# Side-chain swaps in a helical minibinder against ribosomal protein eL22

The site on eL22, a protein of the eukaryotic large ribosomal subunit, poses a mixed chemical problem. Aromatic and aliphatic side chains lie among asparagines, lysines and many acidic residues, so a binder must cover nonpolar surface while accommodating the polar groups beside it.

Target sequence: MSKGSSGGGAMKGGKKKGATFVIDCSKPVEDKIMEIASLEKFLQERIKVGGKAGALGDSVTVTRDKTKITVTSDTTFSKRYLKYLTKKYLKKNNVRDWLRVISSNKDRNVYELRYFNIAENEAEEED

Starting binder, 78 residues: ESRLMRRYRRAGRRLAGDPDARQIFEKLMSANRDYAAALAEYRRSGGGDPEARRAYERAKLSRLIFMRTFRKIIRRNQ

Here is the predicted structure of the unmutated complex.
């Protein structure tokens, strides 16, 4: 983010040129169902800027913080596009059957990865 | 080792040429090792260590998810 920040010397506000979105992967990462670095890399490689995947430059930044992915964009980058890519990741990693990408009730800019269909799977017993 | 796990190991060798099957099999084997370690630690604590219990329960869930995922792959490739 190069300009448009607050001039008052206060902490960074929400005043950014584009948008910031978060994917909260806490549950599947803590359960070792997925690795946060794997999703980070997938997004860095698959996000298209100017029609070209992986050419993020200064326009899109993908970072991770333990169990969360943050995507900051100066360009036209939609929350739905992030959801689409995240679903693609879950399918590629064969966990789409157990995880859904859900908008957070508390923050419109946050998706959460939530389990579904787990009770049914628990009913299938091991020996 | 359970009969089901022995079946999965054999299927893992049989399906090693399929990238999806190989990925999930490796995750299942890793989750199974983590489960065994977490169960052993939980038992060593006598059931009184909440952190050991949580680790055991998480490892059990991970193992279950990958066992079920791998079974779907086996059925798809029979």
């Amino acid at each position: 983010m190069s300009k448009g920040s607050s001039g008052g010397g206060a902490m960074k506000g929400g005043k950014k040129k584009g948008a910031t979105f978060v994917i909260d992967c806490s549950k599947p990462v803590e359960d070792k169902i997925m690795e946060i670095a794997s999703l980070e890399k997938f997004l860095q490689e698959r996000i298209k800027v100017g029609g070209k995947a992986g050419a993020l430059g200064d326009s899109v930044t993908v970072t991770r913080d333990k169990t969360k992915i943050t995507v900051t964009s100066d360009t036209t980058f939609s929350k739905r596009y992030l959801k689409y890519l995240t679903k693609k990741y879950l399918k590629k990693n064969n966990v789409r059957d157990w995880l859904r990408v859900i908008s957070s009730n508390k923050d419109r800019n946050v998706y959460e990865l939530r389990y579904f269909n787990i009770a049914e799977n628990e009913a299938e017993e091991e020996d | 080792e359970s009969r089901l796990m022995r079946r999965y190991r054999r299927a893992g060798r049989r399906l090693a040429g399929d990238p999806d099957a190989r990925q999930i099999f490796e995750k299942l084997m890793s989750a199974n090792r983590d489960y065994a370690a977490a169960l052993a630690e939980y038992r060593r604590s006598g059931g009184g260590d909440p952190e050991a219990r949580r680790a055991y329960e998480r490892a059990k869930l991970s193992r279950l998810i990958f066992m079920r995922t791998f079974r779907k792959i086996i059925r798809r490739n029979q």

The binder meets the target mainly through its third helix, with further contacts from the first and second. All structures and effects described here come from computed models and interface scores, not from experiment. Each candidate makes two swaps in the parent sequence, the best binder so far, and both are discarded unless the candidate surpasses it.

## 1. Positions 66 and 71

The swaps are phenylalanine 66 to asparagine and arginine 71 to isoleucine. In the parent, Phe66 rests against target Ile33, and Arg71 forms a salt bridge with target Glu124. The pair is predicted to destabilize the complex severely, and no reliable binding geometry emerges. Losing a hydrophobic contact and a charge pair together is a plausible cause.

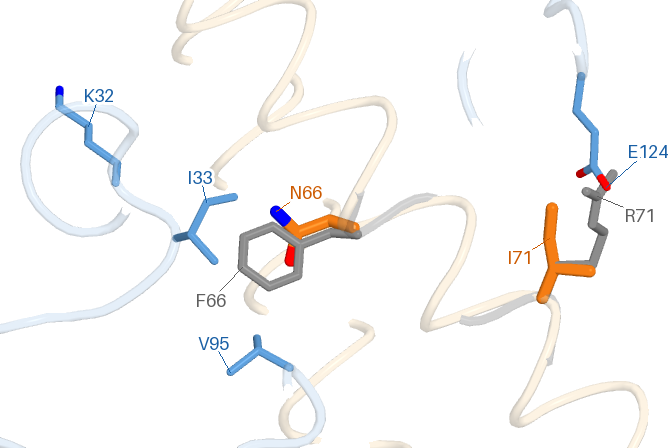
Asn66 and Ile71 are overlaid on the parent's pose near target Lys32, Ile33 and Glu124, with old side chains gray, new ones orange and target residues blue. Here and below, any dashes link polar atoms that lie close in one sampled model; some don't hold up in repeat predictions, and the text doesn't count them.

## 2. Positions 60 and 68

This candidate changes lysine 60 to arginine and arginine 68 to leucine. Lys60 only grazes target Glu126, while Arg68 lies against target Trp98 and Asn121 and hydrogen-bonds to the latter. The candidate is superior by the score and becomes the parent sequence.

Arg60 forms a salt bridge with target Glu122. Leu68 gives up the hydrogen bond but contacts target Trp98, Asn121 and Glu125, and binder Lys72 now also lies against Trp98. Leucine may suit the indole ring while arginine reaches a carboxylate, although their contributions cannot be separated.

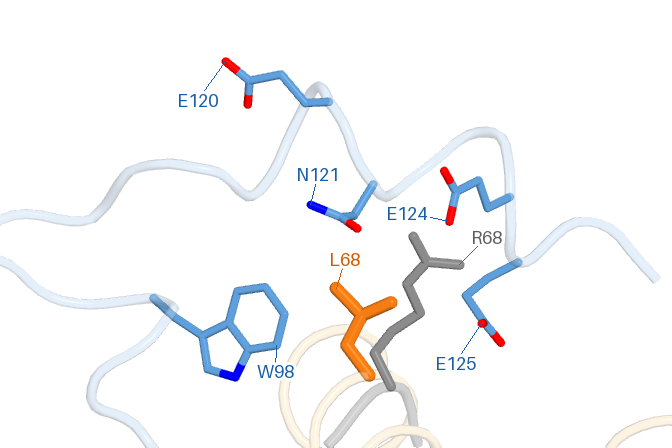
The swap of arginine 68 to leucine is shown with target Trp98, Asn121 and Glu125.

## 3. Positions 64 and 71

Leucine 64 to arginine is paired with arginine 71 to tyrosine. Leu64 touches target Glu122, and Arg71 now pairs with target Glu124 and Glu125. Binding is predicted to weaken sharply. The binder shifts, Arg64 takes over the salt bridge to Glu124, and Tyr71 finds no lasting partner. A positive charge at 64 apparently cannot replace the original arrangement.

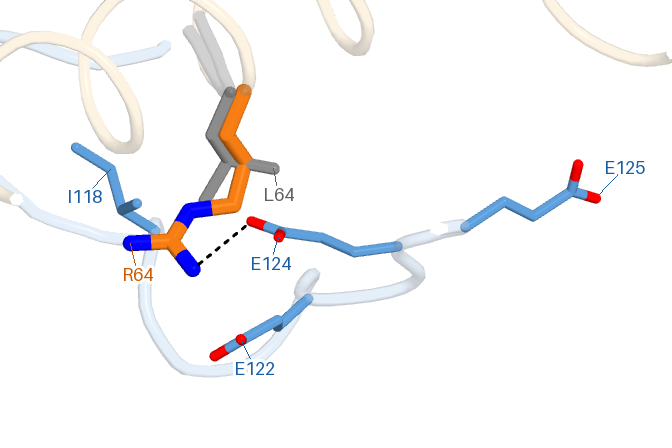
The swap of leucine 64 to arginine is shown with target Glu122, Glu124 and Glu125.

## 4. Positions 71 and 72

Here the swaps are arginine 71 to isoleucine and lysine 72 to aspartate. Arg71 pairs with target Glu124 and Glu125, while Lys72 pairs with target Asp97 and touches Trp98. The result is far inferior by the score, with no dependable model of the complex. Both salt-bridging groups are gone, and the new aspartate would probably repel Asp97.

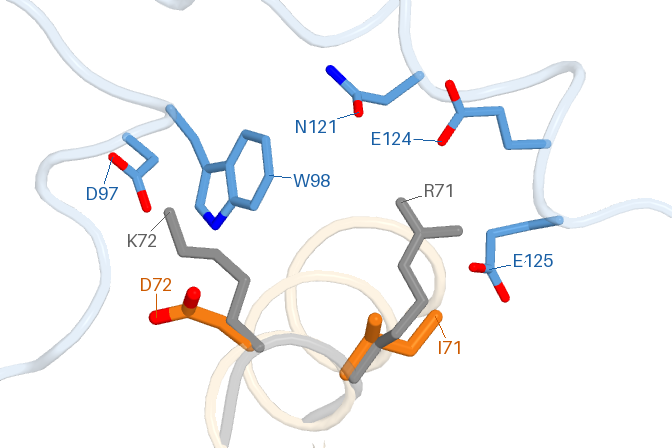
Ile71 and Asp72 are laid onto the parent's pose beside target Asp97, Trp98, Glu124 and Glu125.

## 5. Positions 68 and 69

The candidate combines leucine 68 to alanine with threonine 69 to arginine. Leu68 contacts target Trp98, Asn121 and Glu125; Thr69 sits against target Asn94 and hydrogen-bonds to Trp98. These swaps are predicted to destabilize the complex greatly, leaving the binder's placement uncertain. Alanine probably covers too little of the tryptophan, and arginine may be too long for threonine's place.

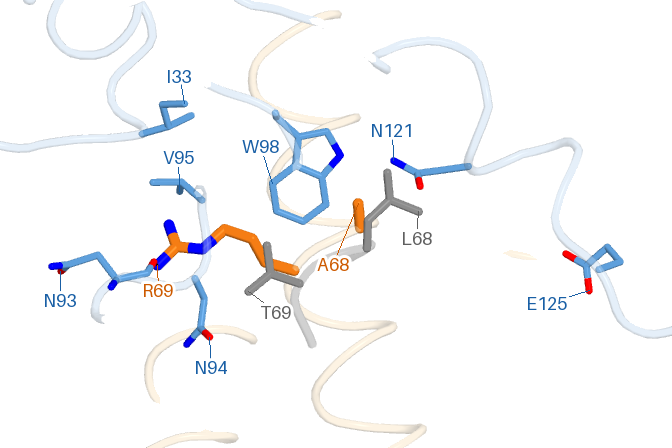
Ala68 and Arg69 appear with target Asn94, Trp98 and Asn121.

## 6. Positions 68 and 71

Leucine 68 to isoleucine accompanies arginine 71 to leucine. The old residues contact target Trp98, Asn121 and Glu125 from position 68, and Glu124 and Glu125 from position 71. Predicted binding is much weaker, and the model settles on no trustworthy pose. Isoleucine branches closer to the backbone and may fit differently, but the lost charge at 71 could explain the result alone.

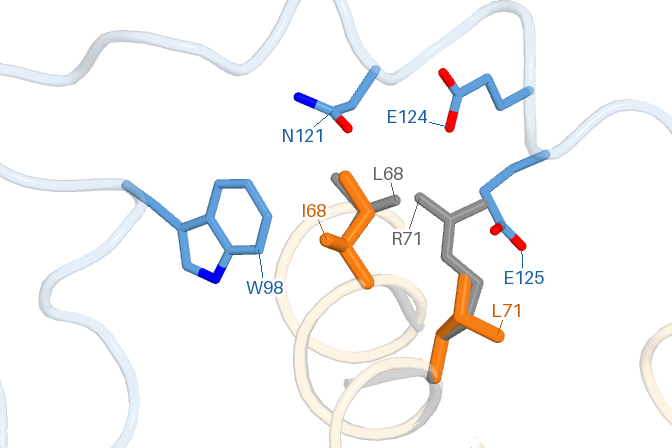
Ile68 and Leu71 are superimposed on the parent's pose with target Trp98, Asn121, Glu124 and Glu125.

## 7. Positions 62 and 68

The swaps are serine 62 to tyrosine and leucine 68 to phenylalanine. Ser62 hydrogen-bonds to the backbone of target Asp31, and Leu68 lies against target Trp98, Asn121 and Glu125. By the score, this candidate is markedly inferior, and its docking is unresolved. Both swaps introduce bulky rings, so crowding at either position is a reasonable inference.

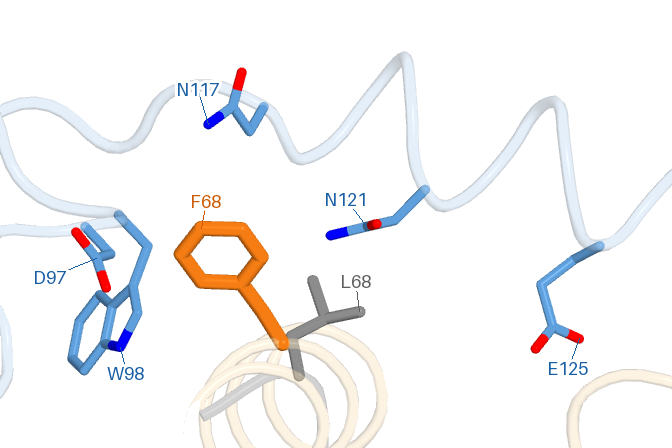
The swap of leucine 68 to phenylalanine is shown with target Trp98, Asn121 and Glu125.

## 8. Positions 64 and 69

This candidate carries leucine 64 to histidine and threonine 69 to leucine. Leu64 touches target Glu122, and Thr69 contacts target Asn94 and hydrogen-bonds to Trp98. A large destabilization of the complex is predicted, with no credible pose. Leucine lacks threonine's hydroxyl and takes more room, while histidine may fit poorly in place of an aliphatic chain.

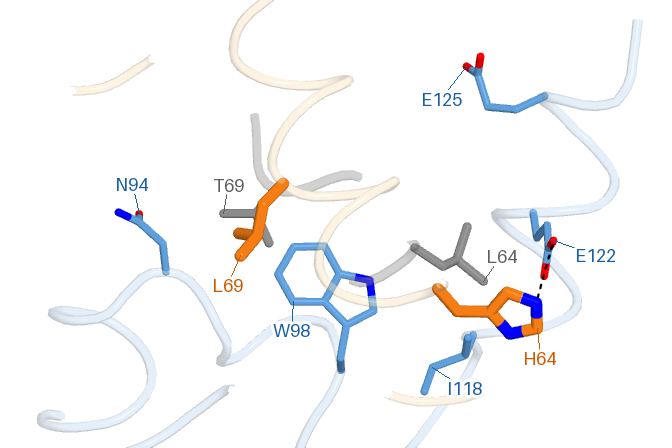
His64 and Leu69 appear with target Asn94, Trp98 and Glu122.

## 9. Positions 4 and 69

Leucine 4 to tyrosine is combined with threonine 69 to asparagine. Leu4, in the first helix, brushes target Glu125 and Asp127, while Thr69 engages target Asn94 and Trp98. The pair is predicted to weaken binding substantially.

Tyr4 contacts target Glu124 and hydrogen-bonds to its backbone, and Asn69 hydrogen-bonds to target Trp98 and the Asn94 backbone. However, binder Leu61 loses its packing on target Ile118, and binder Lys72 loses its packing on target Asp97 and Trp98. The added hydrogen bonds seem not to compensate for the looser fit.

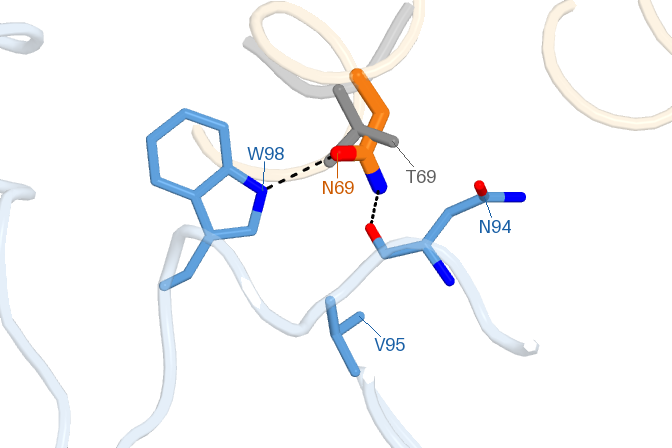
The swap of threonine 69 to asparagine is shown with target Asn94, Val95 and Trp98.

## 10. Positions 62 and 63

The swaps are serine 62 to alanine and arginine 63 to histidine. Ser62 hydrogen-bonds to the backbone of target Asp31, whereas Arg63 has no persistent target contact. Together they are predicted to stabilize the complex, and both are carried forward.

Ala62 lightly touches target Asp31 and Ile33, and His63 has no lasting partner. Binder Arg71 gains a hydrogen bond to the backbone of target Asn121, while the contact between binder Leu61 and target Ile118 lapses. These contacts do not clearly explain the gain, though alanine is small and favors helices.

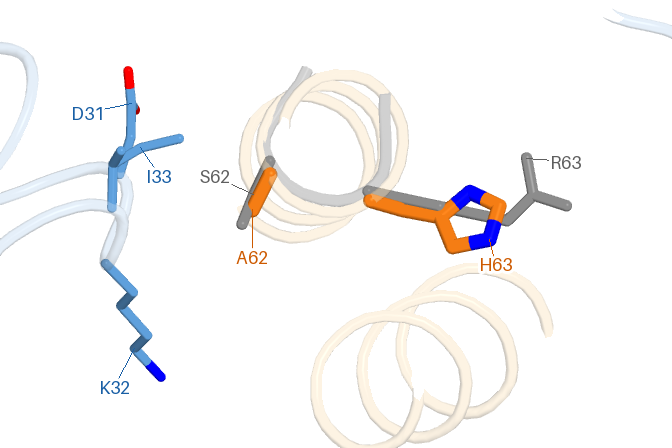
Ala62 and His63 appear with target Asp31, Lys32 and Ile33.

## 11. Positions 60 and 65

Arginine 60 to lysine is paired with isoleucine 65 to arginine. Arg60 forms a salt bridge with target Glu122, and Ile65 nestles among target Ile33, Trp98, Tyr115 and Ile118. The candidate is greatly inferior by the score and cannot be placed reliably. Since the starting design docks with Lys60, the likelier cause is a charge pushed into the hydrophobic cluster at 65.

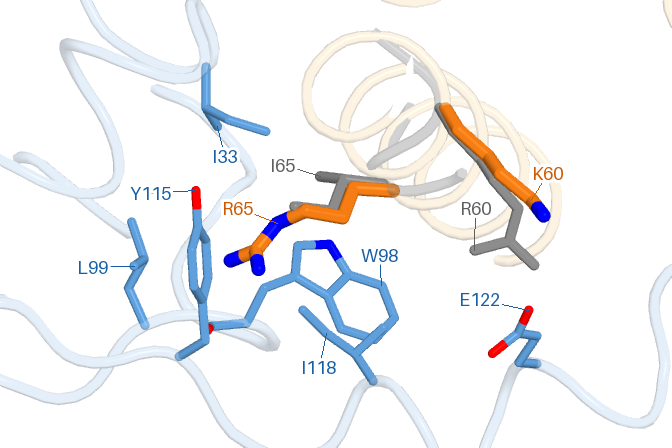
Lys60 and Arg65 are overlaid on the parent's pose with target Ile33, Trp98, Tyr115, Ile118 and Glu122.

## 12. Positions 58 and 69

The changes are arginine 58 to asparagine and threonine 69 to arginine. Arg58 skims target Glu30 and Asp31, while Thr69 contacts target Asn94 and Trp98. Binding is predicted to weaken drastically, and the pose is uncertain. As in candidate 5, arginine may overfill position 69, although removing a positive charge near two acids could also contribute.

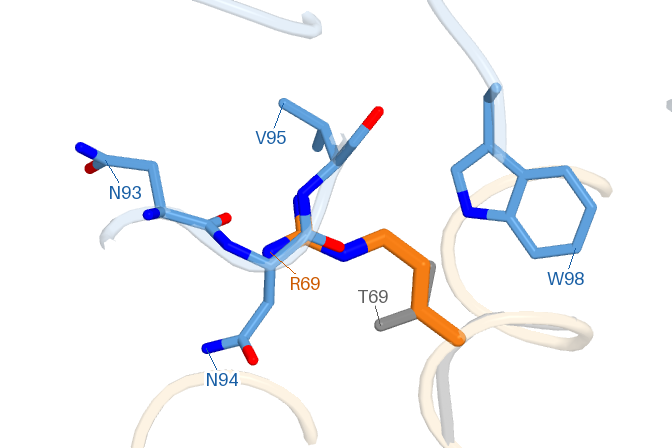
The swap of threonine 69 to arginine is laid onto the parent's pose beside target Asn93, Asn94, Val95 and Trp98.

## 13. Positions 66 and 71

This candidate has phenylalanine 66 to lysine and arginine 71 to asparagine. Phe66 covers target Ile33, and Arg71 engages target Glu124 and the Asn121 backbone. The swaps are predicted to destabilize the complex strongly, with no convincing arrangement of the chains. As in candidate 1, a polar residue probably covers Ile33 poorly, and a neutral one cannot keep the salt bridge.

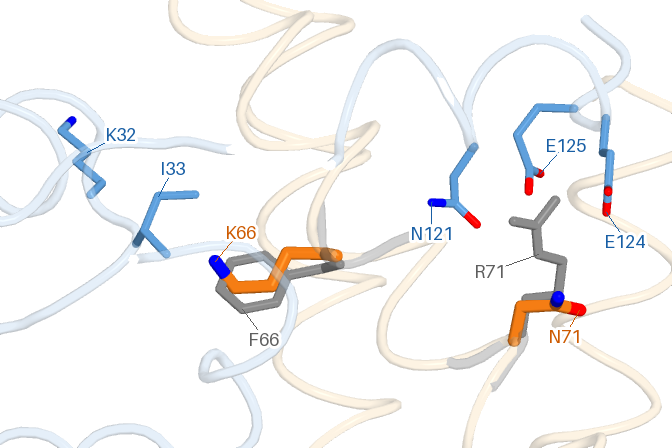
Lys66 and Asn71 are superimposed on the parent's pose with target Lys32, Ile33, Asn121 and Glu124.

## 14. Positions 65 and 68

Isoleucine 65 to tryptophan accompanies leucine 68 to glutamine. Ile65 contacts target Ile33, Trp98, Tyr115 and Ile118, and Leu68 contacts target Trp98, Asn121 and Glu125. The outcome is far inferior by the score, and no well-defined complex forms in the model. Tryptophan may be too large for the cluster, and glutamine offers less nonpolar surface than leucine.

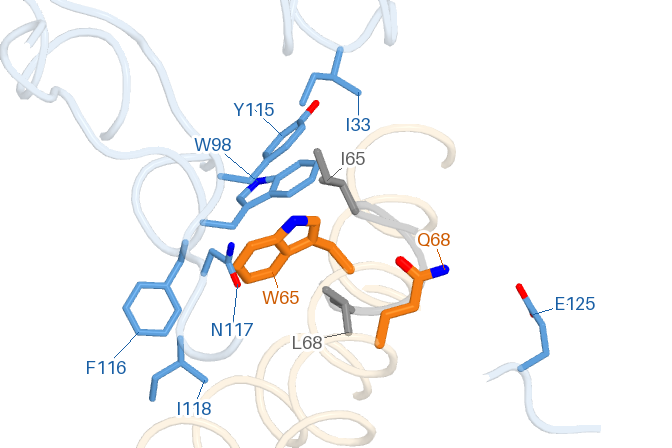
Trp65 and Gln68 appear with target Ile33, Trp98, Tyr115 and Ile118.

## 15. Positions 12 and 26

The swaps are glycine 12 to alanine in the first helix and glutamate 26 to proline in the second. Neither old residue keeps a contact with the target. The pair is predicted to strengthen binding, so this candidate becomes the parent sequence.

Neither new residue holds a target contact either. Binder Asp20 now touches and hydrogen-bonds to target Asn94, and binder Gln23 bonds to the backbone of target Lys92, while binder Lys72 loses its packing on target Asp97. The effect appears indirect: alanine may steady the first helix, and proline, which usually disrupts helices, may reshape the second.

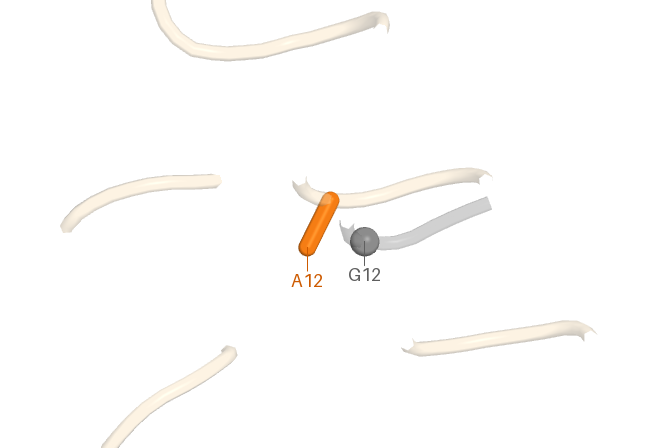
The swap of glycine 12 to alanine is shown, with no target residue close enough to be drawn.

## 16. Positions 20 and 61

Aspartate 20 to lysine is combined with leucine 61 to glutamate. Asp20 hydrogen-bonds to target Asn94, and in this parent Leu61 lies against target Tyr115 and Ile118. Much weaker binding is predicted.

Lys20 still touches Asn94 but lacks the hydrogen bond, Glu61 keeps only Tyr115, and binder Gln23 loses its packing on target Asn93. Binder Arg71 and Lys72 gain contacts, evidently too little to compensate. The lost bond and a carboxylate beside hydrophobic residues are both plausible causes.

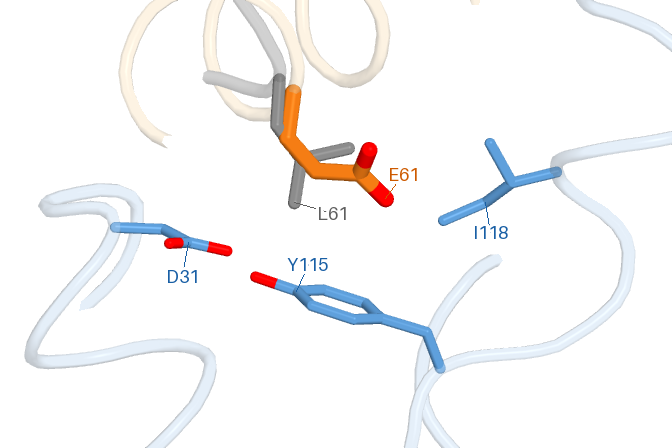
The swap of leucine 61 to glutamate is shown with target Asp31, Tyr115 and Ile118.

## Final design and the requirements of the site

Candidate 15 is the best overall. It carries Ala12, Pro26, Arg60, Ala62, His63 and Leu68, is far superior to the starting design by the score, and has a confidently predicted interface.

Final sequence: ESRLMRRYRRAARRLAGDPDARQIFPKLMSANRDYAAALAEYRRSGGGDPEARRAYERARLAHLIFMLTFRKIIRRNQ

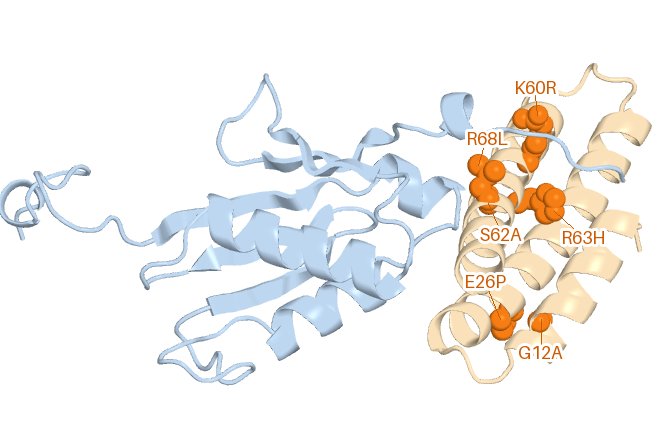
The final complex shows the target in pale blue and the binder in pale orange, with side chains that differ from the start as orange spheres.

Because every swap is tested with a partner, preferences at single positions remain inferences. The predictions favor a hydrophobic center on the binder's third helix: Ile65 among target Ile33, Trp98, Tyr115 and Ile118, flanked by Leu61, Leu64, Phe66 and Leu68. They also favor a small residue at binder position 62 and a compact threonine at 69, hydrogen-bonded to target Trp98.

Around this center, the favored binder is positively charged, with Arg58 facing target Glu30 and Asp31, Arg60 facing Glu122, and Lys72 facing Asp97. Binder Arg71, which bonds to the target's Asn121 backbone in the final model, is present in every improved candidate. On the second helix, polar Asp20 and Gln23 hydrogen-bond to target Asn94, with Ile24 packed alongside.

The predictions argue against putting charge at binder positions 61, 65 or 66, large rings at 62, 65 or 68, or an acid at 72, and against replacing Thr69 or Arg71. Additional hydrogen bonds do not appear to be worth a loss of packing.